# Mutating a minibinder against an Alicyclobacillus MarR family regulator

Target, a MarR family winged helix-turn-helix transcriptional regulator from Alicyclobacillus: MFEDKDQTPAHKLFQSFMRFRRVHWLGPRASGRKPSDIRVLFVIRRGEKHHASGYKVSEISELLHVAVPTVTQLIKGLEASGYVERRVDESDKRVTRVRLTEKGQAEIVKARSETLQSLNGLVEYLGAEQSEQLAHLLAQVCQYYQGSEERLMSGEEHR

Starting design, a 64-residue minibinder: DDDDEEDERILDLGEALILFDALANGGKMTEEVELGIDIIAEASKDPEEARRFLKSFFRSFFSQ

This is the structural model for those sequences.
Amino acid sequence: MFEDKDQTPAHKLFQSFMRFRRVHWLGPRASGRKPSDIRVLFVIRRGEKHHASGYKVSEISELLHVAVPTVTQLIKGLEASGYVERRVDESDKRVTRVRLTEKGQAEIVKARSETLQSLNGLVEYLGAEQSEQLAHLLAQVCQYYQGSEERLMSGEEHR
Amino acid sequence: DDDDEEDERILDLGEALILFDALANGGKMTEEVELGIDIIAEASKDPEEARRFLKSFFRSFFSQ
């Protein structure tokens, strides 16, 4: 009757998945700001790496998969709070591009620092050896599910 | 040297946790997951490759 117990490896894995879904592991969020606001700042910073004057609003809209009017509202709010600034495009004065201010850049640095500190705290808690094993096992889980999709599409077993 | 090794360990764990979090939520790309991707990818040696890699896994699960 030991086989009637719900303690199989599959049940333990399922329970672990369900517990993890309830945990906010990314550490303290930067000063209580919405993730969407911080995420927009990261996209704007990426634009500065690809174009000296930053991305156009339309390019930010495409990257975020959010309609242009919604992005425009987000940017207006961020600009009013001092995180971003809008600049006229060099080659087309009717086009506006978006860049970070010093305050916006500082917010990204803080969000990154808080997240890396949270991960470092987890490594200290688990120890280096178990942290590496955990990362490896989680990666294998993801490969398994992606590999299952590839095997299905590749048709190695034609039945 | 030691700092490089520890940084890679932290980033590897972060990438794995992001992927696992998405898996545990049915492959859903929450704004928190997307923020995590941006943070971890920008700390990587090749941010654009890391971002593309992480998002391709999520696309697999999201398309159910």
């Amino acid at each position: 009757m030991f086989e009637d117990k719900d303690q199989t490896p599959a049940h333990k894995l399922f329970q672990s998945f369900m517990r993890f879904r309830r945990v906010h592991w990314l550490g303290p969020r930067a000063s209580g700001r919405k993730p969407s606001d911080i995420r927009v700042l990261f996209v704007i910073r990426r634009g500065e790496k690809h174009h000296a004057s930053g991305y156009k609003v339309s390019e930010i809209s495409e990257l975020l998969h959010v309609a242009v009017p919604t992005v425009t509202q987000l940017i207006k709010g961020l600009e009013a709070s001092g995180y971003v600034e809008r600049r006229v495009d060099e080659s087309d004065k009717r086009v506006t591009r978006v860049r970070l201010t010093e305050k916006g850049q500082a917010e990204i640095v803080k969000a990154r620092s808080e997240t890396l500190q949270s991960l470092n705290g987890l490594v200290e808690y688990l120890g280096a050896e178990q942290s590496e094993q955990l990362a490896h096992l989680l990666a294998q889980v993801c490969q398994y599910y992606q590999g299952s999709e590839e095997r299905l599409m590749s048709g190695e077993e034609h039945r | 040297d030691d700092d490089d090794e520890e940084d890679e360990r932290i980033l590897d764990l972060g990438e794995a946790l992001i992927l696992f979090d998405a898996l545990a939520n049915g492959g859903k790309m929450t704004e928190e997951v997307e923020l995590g991707i941006d943070i971890i990818a920008e700390a990587s040696k090749d941010p654009e490759e890391a971002r593309r890699f992480l998002k391709s896994f999520f696309r697999s699960f999201f398309s159910q």

The site was mostly helical. In the starting model, binder helix 1 lay along a hydrophobic surface that included target Phe17, Phe20, Trp25, Leu122 and Leu138. Helix 2 covered target Phe42 and met Arg39 and Arg45, while the binder's C-terminal end reached target Tyr145 and Gln146.

All structures and binding effects described here were computed, and none was measured in a laboratory. Mutations always refer to the binder.

## Leu19Met + Glu31Asp

Predicted affinity was far lower with this pair, and the starting design remained the running best. Leu19 in helix 1 had grazed target Cys142, and Glu31 in helix 2 had rested against target Ser36. The variant could not be placed reliably, so neither the longer methionine nor the shorter acid could be singled out.

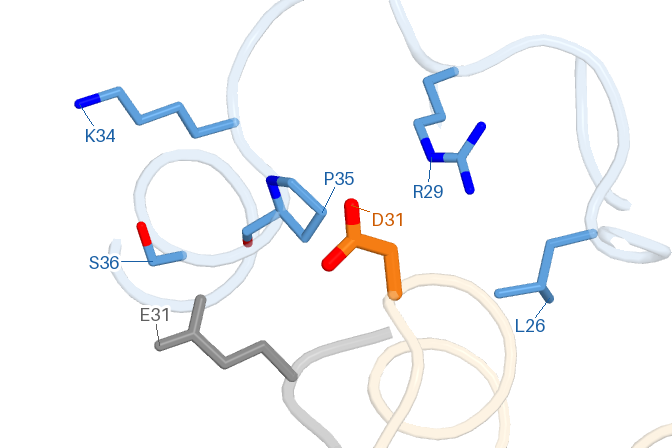
Glu31Asp laid onto the earlier pose, with the old side chain gray, the new one orange and target residues, including Pro35 and Ser36, blue. Each close-up shows one of several predicted models, with close polar atoms joined by dashes; the text counts only contacts that most of the models share.

## Asp3Glu

This mutation gave lower predicted affinity and was dropped. Asp3, at the start of helix 1, had no steady contact with the target, and the variant had no dependable binding mode. The contacts did not explain the loss.

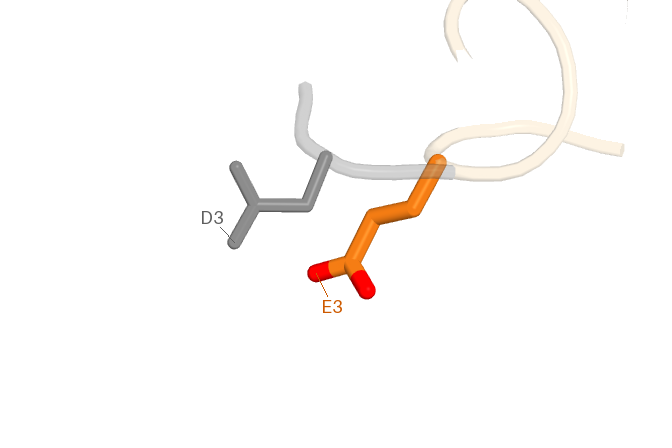
Asp3Glu laid onto the earlier pose, with no target residue near enough to draw.

## Asp7Leu

Predicted affinity was higher, making this variant the running best. Neither side chain at this helix 1 position held a contact with the target, although distant binder Ser60 gained a hydrogen bond to target Gln146. The benefit was presumably indirect: leucine favors helices more than aspartate does, and it removed a charge from a very acidic stretch.

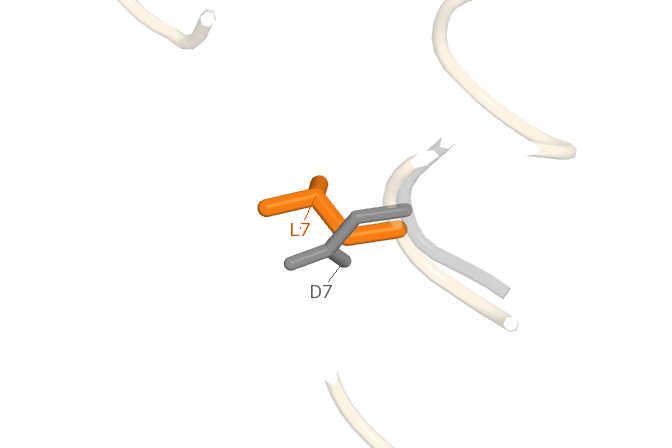
Asp7Leu, with no target residue close enough to show.

## Ile39Val + Phe61Leu

Together these left predicted affinity far lower, and both were discarded. Ile39 in helix 2 had nestled among target Pro28, Phe42, Ala111, Arg112 and Thr115, while Phe61 in the terminal loop lay against target Glu149. No trustworthy complex emerged. Both mutations removed hydrophobic bulk, a plausible cause that could not be assigned to either.

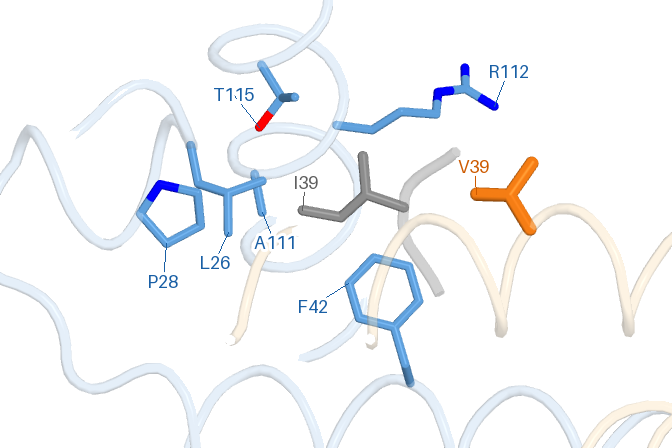
Ile39Val laid onto the earlier pose, among target residues including Phe42, Ala111, Arg112 and Thr115.

## Phe20Val + Glu31Asp

The variant had lower predicted affinity and was not kept. Binder Phe20 in helix 1 had spanned target Phe17, Phe20, Leu138 and Val141, whereas valine reached only Phe20 and Leu138. Asp31 stayed against target Ser36 and added a salt bridge to Arg39, but binder Ser60 lost its hydrogen bond. Reduced aromatic packing was a likely cost, though Glu31Asp, present in both this and the first variant, may have contributed.

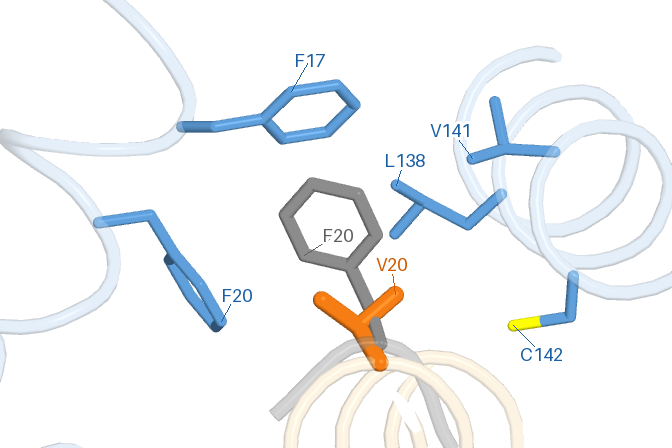
Phe20Val beside target Phe17, Phe20, Leu138, Val141 and Cys142.

## Val33Ile

Predicted affinity was essentially unchanged, so the running best stood. Val33 in helix 2 had no lasting target contact, and the larger isoleucine only brushed target Leu26. Meanwhile, binder Ile39 and Phe61 lost touch with target Pro28 and Glu149, respectively.

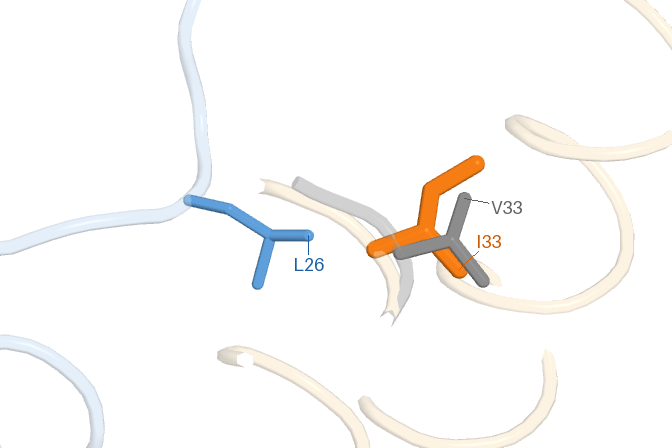
Val33Ile near target Leu26.

## Leu17Arg

Arginine here made predicted affinity far lower and was rejected. Leu17 in helix 1 had sat against target Phe20, Trp25 and Leu138, and the variant could not be positioned with confidence. Burying a charge among these nonpolar side chains was probably too costly.

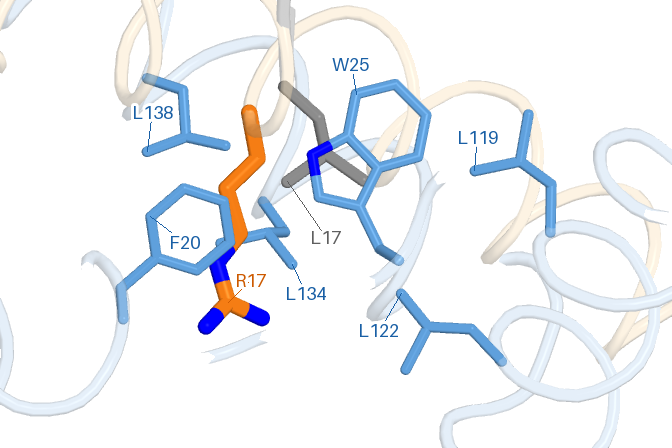
Leu17Arg laid onto the earlier pose, among target residues including Phe20, Trp25 and Leu138.

## Leu23Gln + Glu48Gly

Far lower predicted affinity ruled out this pair. Leu23 in helix 1 had contacted target Cys142 and Tyr145, and glutamine kept only Tyr145. In helix 3, glycine gave up Glu48's faint contact with target His50, and Ser60's hydrogen bond also disappeared. A polar amide on a hydrophobic patch, a helix loosened by glycine, or both could have been responsible.

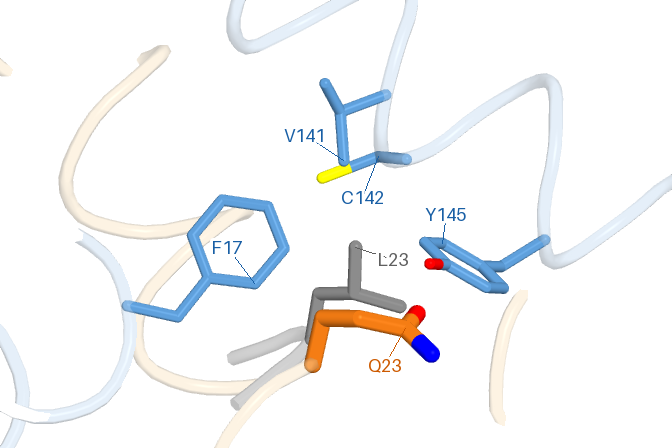
Leu23Gln beside target Phe17, Val141, Cys142 and Tyr145.

## Gly14Leu + Glu42Asp

With these mutations, predicted affinity was far lower, and the running best did not change. Gly14 in helix 1 had lightly touched target Trp25 and Leu119, and Glu42 in helix 2 had leaned on target Phe42. The variant's placement was uncertain. Leucine may have crowded a close approach between the chains, or aspartate may have been too short to cover the ring.

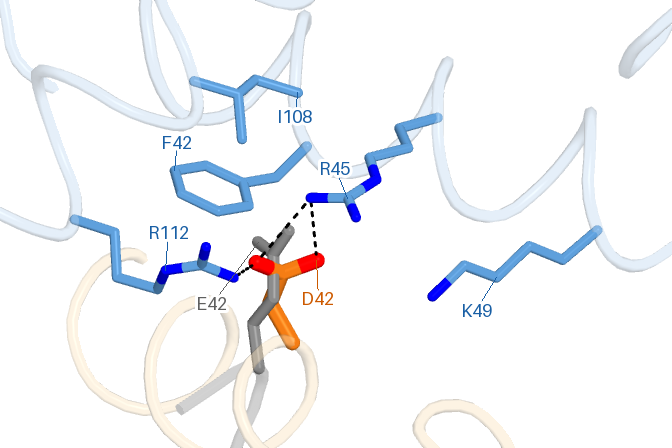
Glu42Asp near target residues including Phe42, Arg45 and Arg112.

## Ala16Trp + Asp38Glu

Predicted affinity came out far lower, and neither mutation was retained. Ala16 in helix 1 had fitted against target Ala135 and Leu138, and Asp38 in helix 2 against target Phe42. No reliable complex was obtained. A clash from the bulky indole seemed the likelier cause, but it was not tested alone.

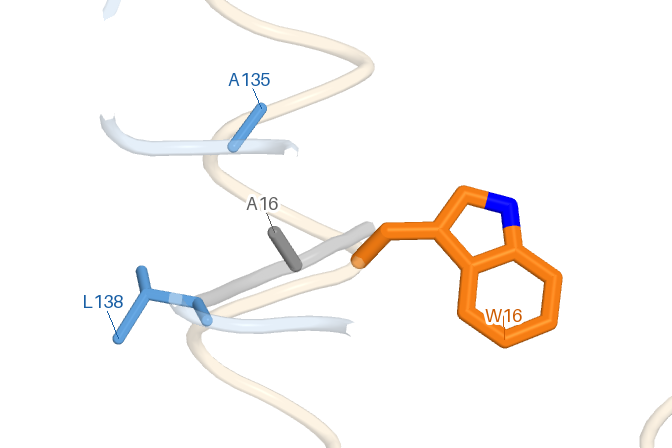
Ala16Trp laid onto the earlier pose, next to target Ala135 and Leu138.

## Leu19Ala + Val33Ile

This pair gave higher predicted affinity and joined Asp7Leu in the running best. Ala19 kept leucine's contact with target Cys142, and Ile33 now reached target Trp25. Elsewhere, binder Arg9 gained target Val123 and binder Ile40 gained target Leu119, while binder Asp38 left target Phe42.

Because Val33Ile alone had been neutral, the gain pointed to Leu19Ala, by itself or in cooperation with Ile33. A small side chain may have let helix 1 settle better, which would also fit the earlier loss with the pair containing Leu19Met.

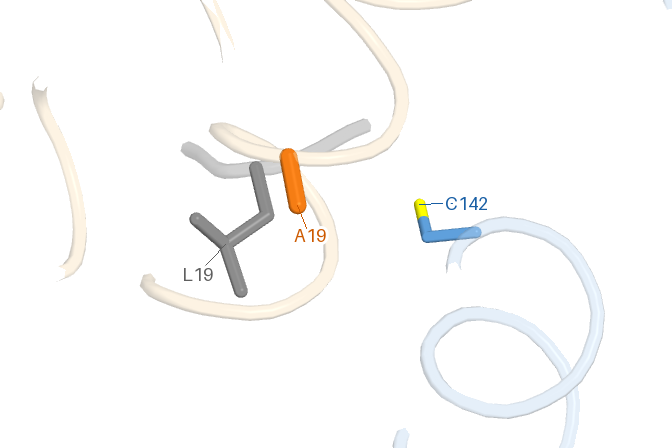
Leu19Ala beside target Cys142.

## Leu23Met + Lys55Leu

Predicted affinity was far lower than for the running best, which was kept. Leu23 had touched target Phe17 and Tyr145, while methionine lay against Val141, Cys142 and Tyr145. Neither lysine nor leucine at position 55 in helix 3 steadily contacted the target. Binder Asp21 lost its hydrogen bond to target Trp25, but other contacts formed, leaving no clear explanation.

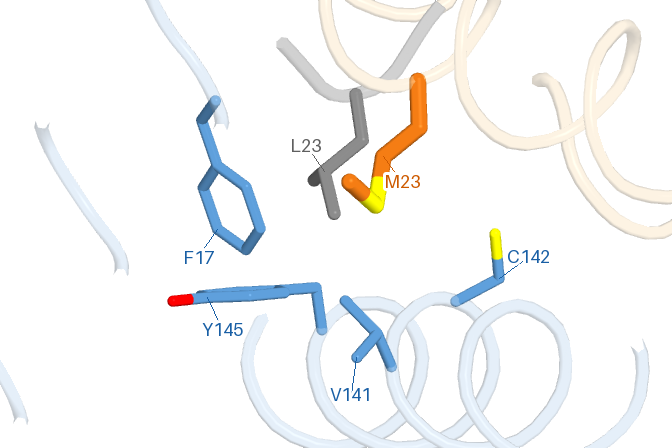
Leu23Met beside target Phe17, Val141, Cys142 and Tyr145.

## Asp12Ser + Leu23Met

These mutations left predicted affinity about level and were not adopted. In helix 1, serine skimmed target Ala135 just as Asp12 had. Met23 held target Tyr145 but not Phe17, suggesting that methionine could be accommodated here.

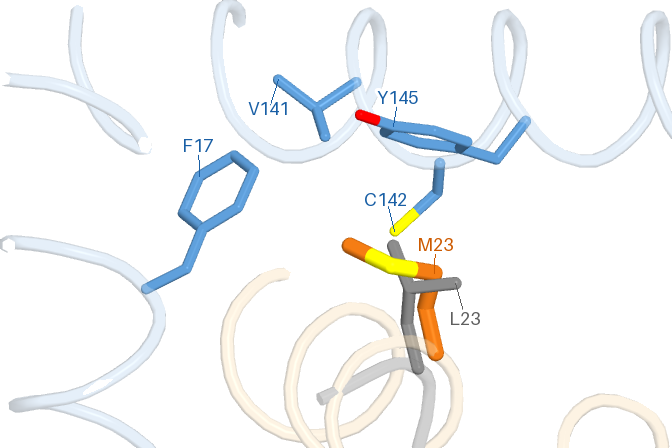
Leu23Met, from the variant with Asp12Ser, near target Phe17, Val141, Cys142 and Tyr145.

## Leu23Met

On its own, this mutation made no appreciable difference to predicted affinity, and leucine stayed. Methionine traded target Phe17 for Val141 and kept Tyr145, apparently an even exchange of hydrophobic contacts. This implicated Lys55Leu in the earlier large loss, at least alongside Met23, perhaps through an effect on the binder's own fold.

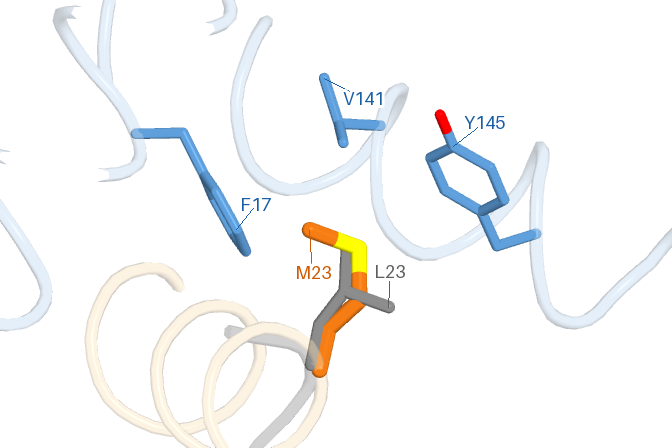
Leu23Met alone, beside target Phe17, Val141 and Tyr145.

## Glu15Arg + Leu23Met

Predicted affinity was comparable to that of the running best, which remained in place. Position 15 in helix 1 had no steady target contact with either charge, which may be why the reversal was tolerated. Met23 met target Val141, Cys142 and Tyr145. Binder Glu32 lost its salt bridge to target Arg29 without an evident net cost.

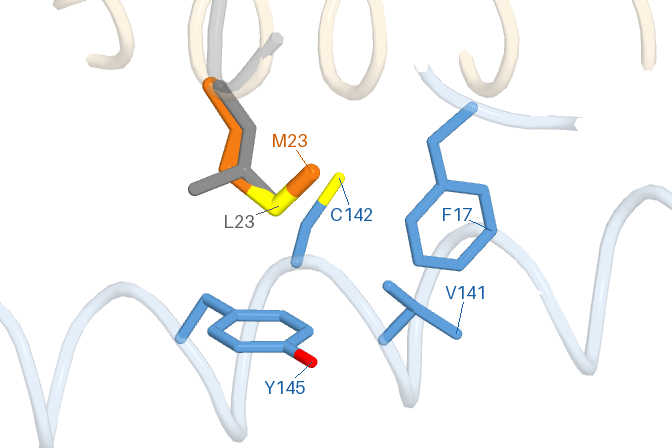
Leu23Met, from the variant with Glu15Arg, beside target Phe17, Val141, Cys142 and Tyr145.

## Leu13Ala

The result was far lower predicted affinity, so leucine was retained. Leu13 in helix 1 had filled the space between target Leu122, Leu134 and Ala135, whereas alanine made only glancing contact with Leu119 and Val123. Binder Leu17 shifted from target Leu138 toward Leu119 and Leu122, and binder Ala19 and Phe20 lost target Cys142 and Val141, respectively. Removing this anchor seemed to unseat the helix.

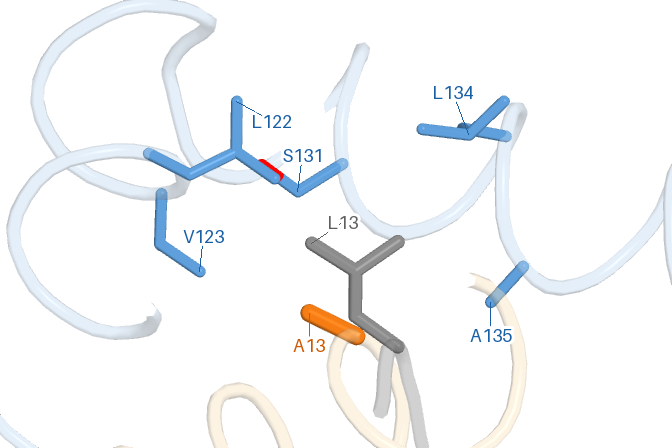
Leu13Ala among target Leu122, Val123, Ser131, Leu134 and Ala135.

## Asp12Ser

Predicted affinity hardly moved, and the mutation was not carried forward. Serine, like aspartate, only skimmed target Ala135. As in the pairing with Leu23Met, the charge at this peripheral position appeared dispensable.

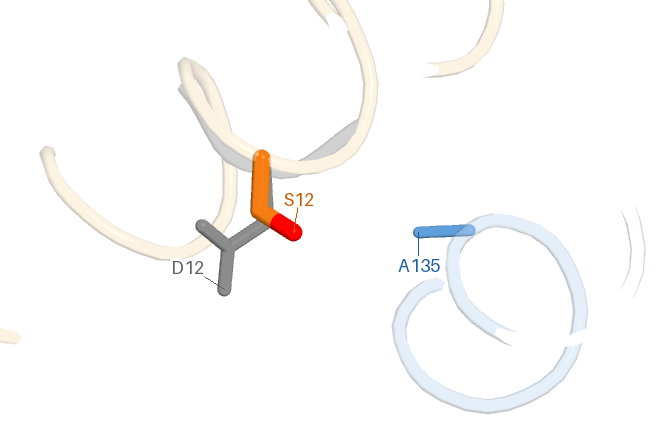
Asp12Ser next to target Ala135.

## Asp7Leu + Leu19Ala + Val33Ile

The best design overall carried these three mutations. Its predicted affinity was far higher than that of the starting design, and its interface was modelled with confidence.

Final design: DDDDEELERILDLGEALIAFDALANGGKMTEEIELGIDIIAEASKDPEEARRFLKSFFRSFFSQ

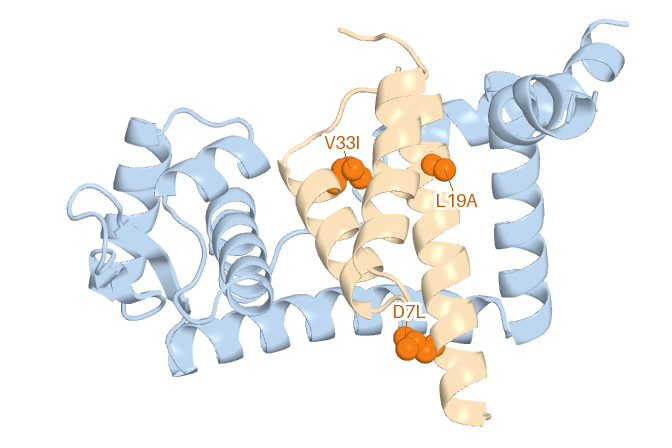
The whole final complex, with the target pale blue, the binder pale orange and side chains that differ from the start shown as orange spheres.

## What the predictions favored at this site

The predictions favored a hydrophobic face on binder helix 1. Leu13 against target Leu122 and Leu134, and Leu17 against target Phe20, Trp25 and Leu138, had the clearest support. Paired mutations also suggested an aromatic ring at binder position 20, leucine or methionine at 23, and small residues at 14, 16 and 19. Away from the interface, leucine was preferred to aspartate at 7, while positions 12 and 15 tolerated the charge changes tried.

On helix 2, Leu35 and Ile39 covered target Phe42, and Ile33 met target Trp25. Binder Glu32, Glu34 and Glu42 paired with target Arg29, Arg39 and Arg45, respectively. Elsewhere, binder Arg9 paired with target Glu132 and binder Ser60 hydrogen-bonded to target Gln146. None of these contacts was shown individually to be required.

The predictions argued most clearly against shrinking Leu13 or burying a charge at 17, and more tentatively against adding bulk at the small positions or trimming Ile39 and Phe61. They also favored keeping Asp3 and Lys55, even though neither held a steady contact with the target.